# Substitutions in a minibinder against a bacterial DUF3303 domain-containing protein

Target, a bacterial DUF3303 domain-containing protein: MRMMMKVSFPVEKANKALKEGMLQKTVMGFAETAKPEAVYFTTEYGKRTGLLFFEMNDSTMMPSLAEPFFQNLDAEVTWSPVMNLVDLKAGLEKSGKII

Starting minibinder: DDDDEELDRLWERFLRRFRRLVDAFFAGDDDDDRMERLIQEFLDAADEAEEKFENDPENRAKRFAFAFLLFFAMDFIDEWRRRREERKKKKKKQ

This is the structural model for those sequences.
């Protein structure tokens, strides 16, 4: 299942994590685990925010992906299943074949 | 091969210059010329590494981490330069 993990970083905790090298470790750990297909950076409500796109095989991946951001960065994490055009077309075909 | 080894070398140099810059930021280094040199050395390392990442799209983990660290570093560089300009204005008023 294609997933978007949205991560927002509190200013003070992100600065502390950066100073201590924990931001680098956390980001590298996520990259090796999720092997994200895309990343976008923005700001929301004044906080640095990353939109991280990857394949989630099942929900048992969620703790290993989110806990490092919670514990090391005190980050806010939200989850959204997403579709690209291929996913959307396949889903519509299944819906048309299953009534 | 040689491209993989060069990417690893540029990546490690980027990480070292990133760490030096961050350490100087949090140590409160008040030598503005030294800080500008550290910033320029970091940006040069980032530019060289970025060129190699464009030529090696298969290294997704390093590319992701590079983009992430650069995003944070640029924010800190902008903030430090803003504070330096405020210090210069304060000195002129005294």
């Amino acid at each position: 299942m294609r997933m978007m993990m949205k991560v927002s970083f509190p200013v003070e905790k992100a600065n502390k994590a950066l100073k201590e090298g924990m931001l680098q470790k956390t980001v590298m750990g996520f990259a090796e685990t999720a092997k994200p297909e895309a990343v976008y950076f923005t700001t929301e409500y004044g906080k640095r925010t990353g939109l991280l796109f990857f394949e989630m095989n099942d929900s048992t991946m969620m703790p290993s992906l989110a806990e490092p951001f919670f514990q090391n960065l005190d980050a806010e994490v939200t989850w959204s299943p997403v579709m690209n055009l291929v996913d959307l077309k396949a889903g519509l075909e299944k819906s048309g074949k299953i009534i | 091969d040689d491209d993989d080894e060069e990417l690893d070398r540029l990546w490690e140099r980027f990480l070292r210059r990133f760490r030096r810059l961050v350490d100087a930021f949090f140590a409160g280094d008040d030598d503005d010329d030294r800080m500008e040199r550290l910033i320029q050395e970091f940006l040069d390392a980032a530019d060289e590494a970025e060129e190699k990442f464009e030529n090696d799209p298969e290294n997704r983990a390093k590319r992701f981490a590079f983009a992430f660290l650069l995003f944070f570093a640029m924010d800190f560089i902008d903030e430090w330069r803003r504070r330096r300009e405020e210090r210069k204005k304060k000195k002129k008023k005294q």

All structures and binding changes were computed predictions, not measurements.

## Trial 1: A61S

Binder Ala61, in helix 3, rested against target Ala31 and Glu32. According to the structural model, A61S left binding essentially unaffected, and it was not kept. Serine hydrogen-bonded to the Ala31 backbone but lost Glu32, possibly an even trade.

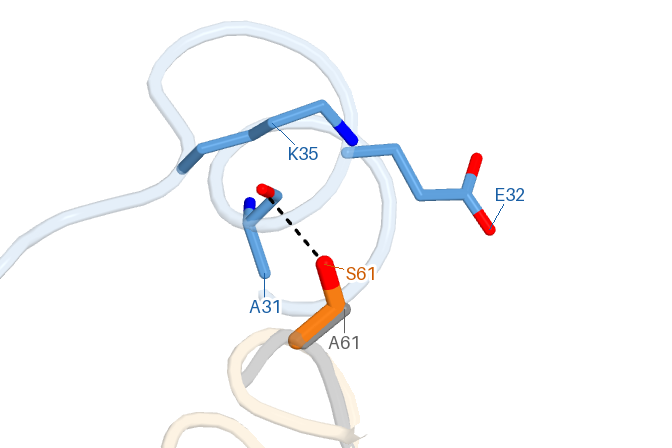
A61S beside target Ala31, Glu32 and Lys35, with the old side chain gray, the new one orange and target residues blue. Each close-up shows one of several predicted models, with close polar atoms joined by dashes; the description keeps to bonds found in a majority of the models.

## Trial 2: L69F

Binder Leu69, in helix 3, touched only target Gln24. Relative to the starting design, L69F was predicted to favor complex formation and was kept. The ring reached target Leu23, Val27 and Met28 as well. Covering this hydrophobic patch probably outweighed the loss of binder Arg19's hydrogen bonds to the target backbone.

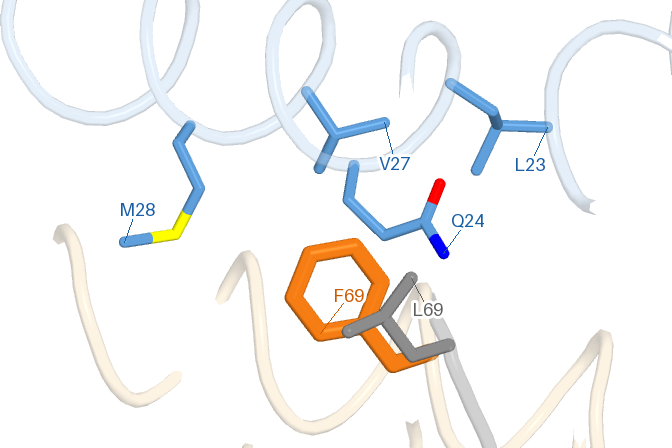
L69F beside target Leu23, Gln24, Val27 and Met28.

## Trial 3: D1S+D75H+F76Q

The binder's terminal Asp1 had no persistent contact. In helix 3, Asp75 formed a salt bridge with target Arg48, and Phe76 touched target Asn15 and Leu18. Predicted recognition improved over the best design so far, and all three substitutions were carried forward. Ser1 stayed uninvolved, His75 met Arg48 without a salt bridge, and Gln76 hydrogen-bonded to Asn15 while retaining Leu18. Pairing two amides may have helped, but no substitution was tested alone.

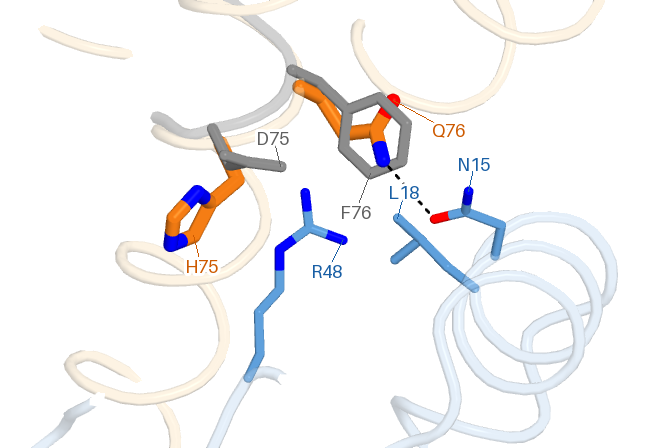
F76Q and D75H beside target Asn15, Leu18 and Arg48.

## Trial 4: A61F

Phenylalanine replaced binder Ala61, which adjoined target Ala31 and Glu32. Predicted affinity went down, so alanine stayed. The ring added target Met28, but binder Arg60 lost target Lys35, suggesting that the bulk disturbed neighboring packing.

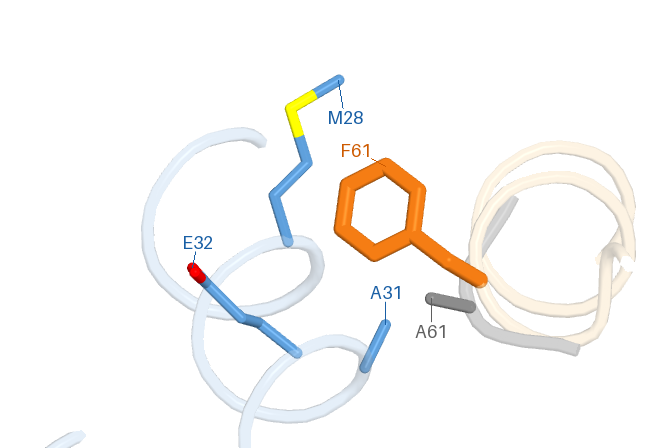
A61F beside target Met28, Ala31 and Glu32.

## Trial 5: F26D

Binder Phe26, in helix 1, covered target Asn15, Leu18 and Lys19. With F26D, the modelled interaction lost much of its strength, and the substitution was discarded. Aspartate formed a salt bridge with Lys19 but released the other two residues. The charge pair apparently could not replace the ring's nonpolar coverage.

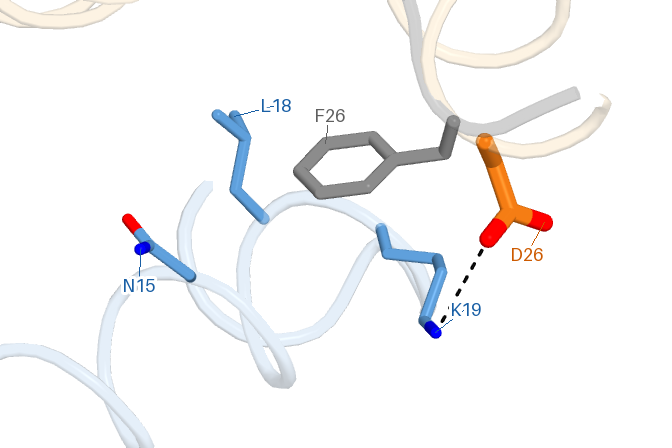
F26D beside target Asn15, Leu18 and Lys19.

## Trial 6: F26L+A65F+F72L

Binder Phe26 lay over target Asn15, Leu18 and Lys19. In helix 3, Ala65 grazed target Val27, Met28 and Ala31, while Phe72 met target Phe9 and Leu23. According to the model, the combination greatly decreased binding, and it was dropped. The binder could not be placed reliably, leaving its new contacts unknown. Lost aromatic surface or crowding at position 65 could have contributed.

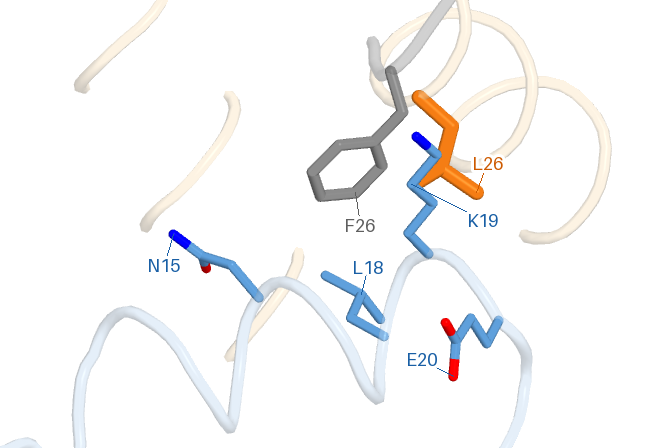
F26L, overlaid on the earlier design's pose, beside target Asn15, Leu18, Lys19 and Glu20.

## Trial 7: R63E

Binder Arg63, in helix 3, had no lasting target contact. Relative to the best design so far, R63E seemed to disfavor complex formation in the model and was not kept. Glutamate also found no partner. Binder Arg60 lost target Lys35 and binder Ala61 lost target Glu32, although binder Phe72 regained target Arg48. Repulsion from nearby target Glu37 was a possible indirect cause.

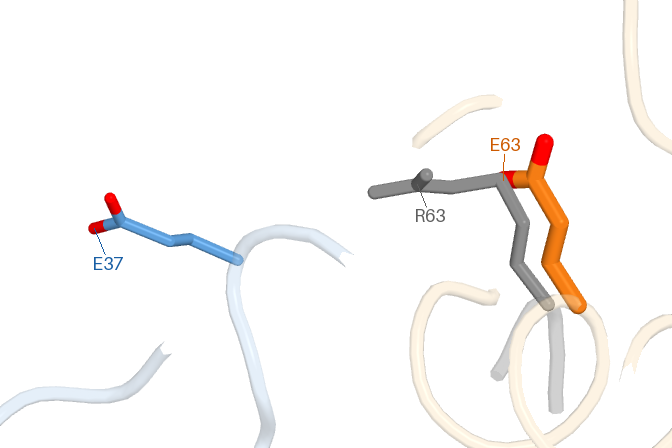
R63E with target Glu37.

## Trial 8: R60I

Binder Arg60, in helix 3, lay along target Lys35 and Glu37. In the R60I variant, predicted recognition was poorer, so arginine stayed. Isoleucine touched target Lys35 and Pro36 but not Glu37. Despite packing gains elsewhere, this edge of the site seemed to prefer a long, positive side chain near the acidic residue.

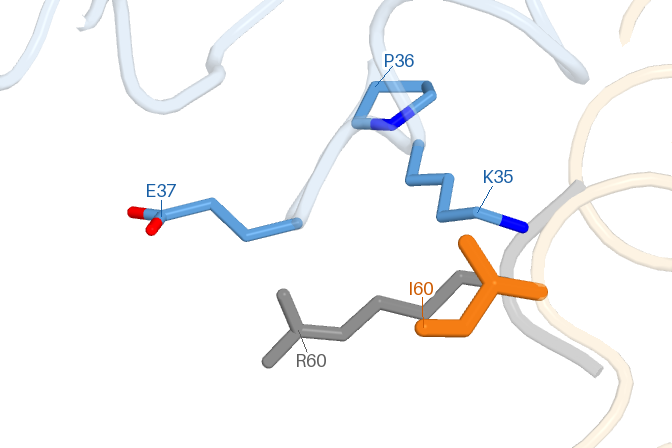
R60I beside target Lys35, Pro36 and Glu37.

## Trial 9: H75Y

Binder His75 leaned against target Arg48. Predicted affinity for H75Y stayed about the same, and histidine was retained. Tyrosine made the same contact, suggesting that either ring could serve, while binder Phe26 lost target Asn15 without evident cost.

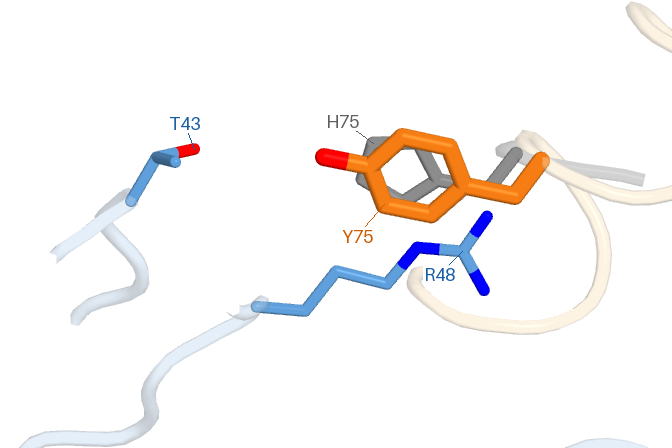
H75Y beside target Thr43 and Arg48.

## Trial 10: A61Y

Tyrosine replaced binder Ala61, which faced target Ala31 and Glu32. The computed interaction became far weaker, and the substitution was rejected. Tyrosine kept only Ala31, while binder Arg60 and Phe69 lost target Lys35 and Leu23, respectively. As with phenylalanine, the ring was probably too large for the space.

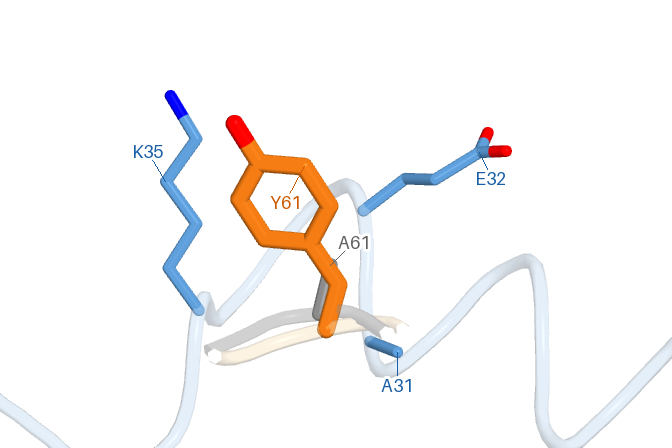
A61Y beside target Ala31, Glu32 and Lys35.

## Trial 11: F18R+F26D+F68L

In binder helix 1, Phe18 touched target Leu18 and Gln24, and Phe26 touched target Asn15, Leu18 and Lys19. In helix 3, Phe68 met target Phe9, Val27 and Phe41. The model indicated sharply decreased binding, and none of the substitutions was kept. No dependable bound arrangement emerged. F26D had been very damaging alone, so the effects of the other two remained unresolved.

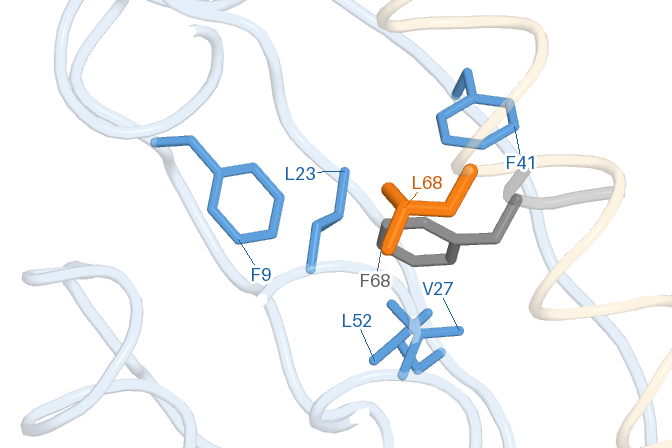
F68L beside target Phe9, Leu23, Val27, Phe41 and Leu52.

## Trial 12: A61V

Valine replaced binder Ala61, still against target Ala31 and Glu32. Relative to the best design so far, A61V was predicted to favor complex formation and was adopted. Valine kept both contacts, binder Phe68 gained target Val39, and binder Trp11 lost target Met28. A small branched side chain plausibly filled the space better than alanine or serine, without the crowding of a ring.

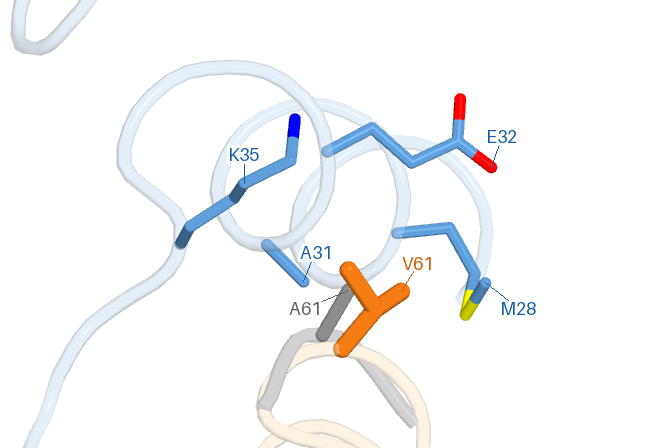
A61V beside target Met28, Ala31, Glu32 and Lys35.

## Trial 13: E79D

Binder Glu79, in helix 3, formed a salt bridge with target Arg48. In the E79D variant, predicted recognition roughly equalled that of the best design so far, and glutamate stayed. Aspartate preserved the bridge, suggesting that either length could deliver the charge.

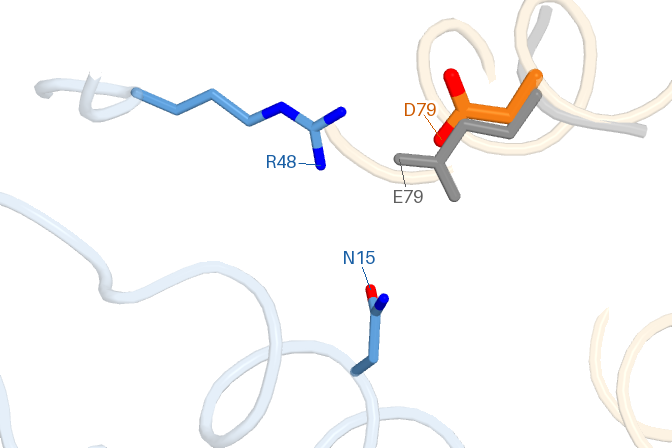
E79D beside target Asn15 and Arg48.

## Trial 14: F18L

Binder Phe18 sat against target Leu18 and Gln24. Predicted affinity for F18L went down, and phenylalanine was retained. The new leucine made no consistent target contact, probably because it lacked the ring's reach.

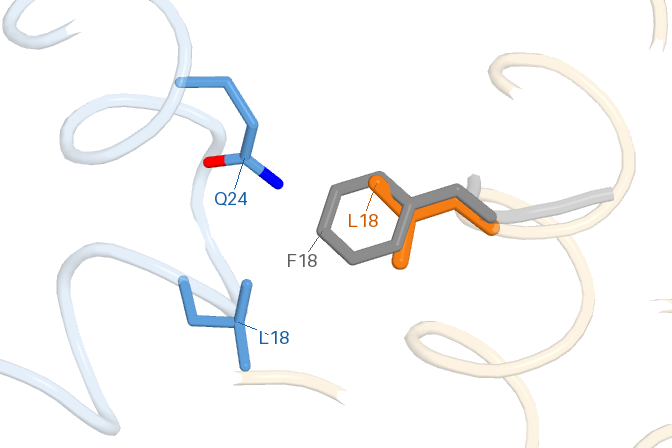
Binder F18L beside target Leu18 and Gln24.

## Trial 15: F72M

Binder Phe72 contacted target Phe9 and Leu23. With F72M, the modelled interaction gained strength, and the substitution was kept. Methionine retained Leu23 and exchanged Phe9 for target Ala14, while binder Phe68 lost target Val39 and Leu52. A flexible side chain may have fitted better, but the contacts alone did not explain the gain.

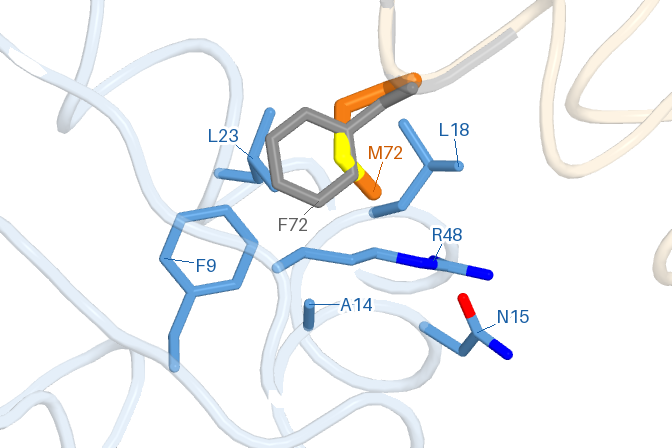
F72M beside target Phe9, Ala14, Asn15, Leu18, Leu23 and Arg48.

## Trial 16: F26Y+F69I+M72K

Binder Phe26 covered target Asn15, Leu18 and Lys19; binder Phe69 spanned target Leu23, Gln24, Val27 and Met28; and binder Met72 met target Ala14 and Leu23. The combination was predicted to strongly disfavor complex formation and was discarded. The binder's placement was too uncertain to assign contacts. Burying lysine among nonpolar residues was a plausible cost, though inseparable from the other substitutions.

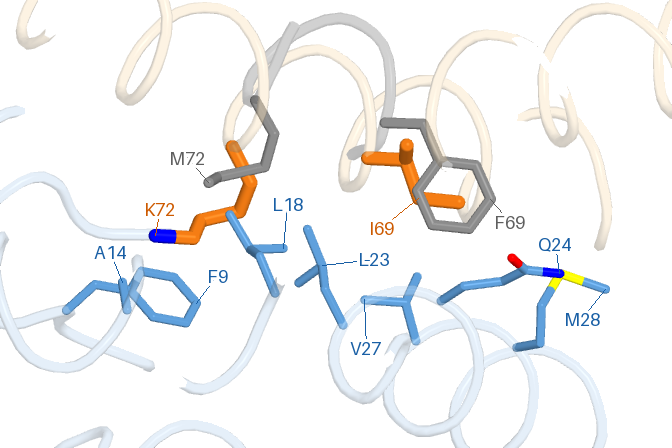
M72K and F69I beside target Phe9, Ala14, Leu18, Leu23, Gln24, Val27 and Met28.

## Final design: D1S+A61V+L69F+F72M+D75H+F76Q

The best design overall came from trial 15, and its predicted binding was far better than the starting design's, with a confidently modelled interface.

Final sequence: SDDDEELDRLWERFLRRFRRLVDAFFAGDDDDDRMERLIQEFLDAADEAEEKFENDPENRVKRFAFAFFLFMAMHQIDEWRRRREERKKKKKKQ

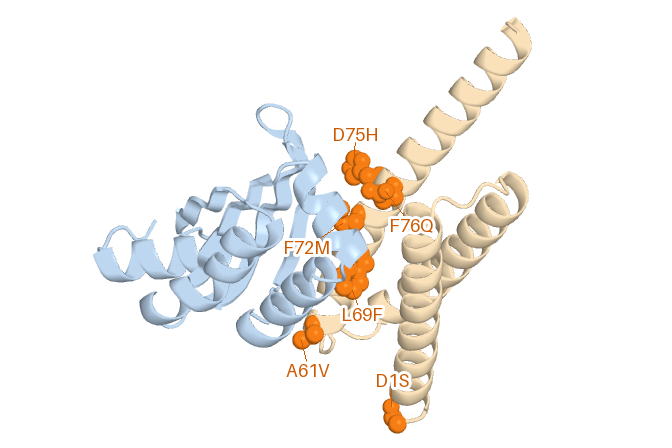
The final complex, with the target pale blue, the binder pale orange and side chains that differ from the start as orange spheres.

## What the predictions favored

The predictions favored a broad hydrophobic face on binder helix 3, where Phe64, Phe68, Phe69 and Phe71 together covered target residues including Phe9, Leu23, Val27, Met28 and Phe41. Of these, only position 69 was tested alone, and it preferred phenylalanine to leucine. Beside them, compact valine suited position 61 and flexible, nonpolar methionine suited position 72. In helix 1, binder Phe18, Val22 and Phe26 gathered around target Leu18, with rings favored at positions 18 and 26.

At the polar edges, binder Arg60 lay against target Lys35 and Glu37 and hydrogen-bonded to the Lys35 backbone, while binder Gln76 paired with target Asn15. Target Arg48 accepted histidine or tyrosine at binder position 75 and either acidic residue at 79.

The predictions argued against aromatic bulk at binder position 61, shortening Phe18 to leucine, trading Phe26 for a salt bridge, replacing Arg60 with isoleucine, and reversing the charge of Arg63.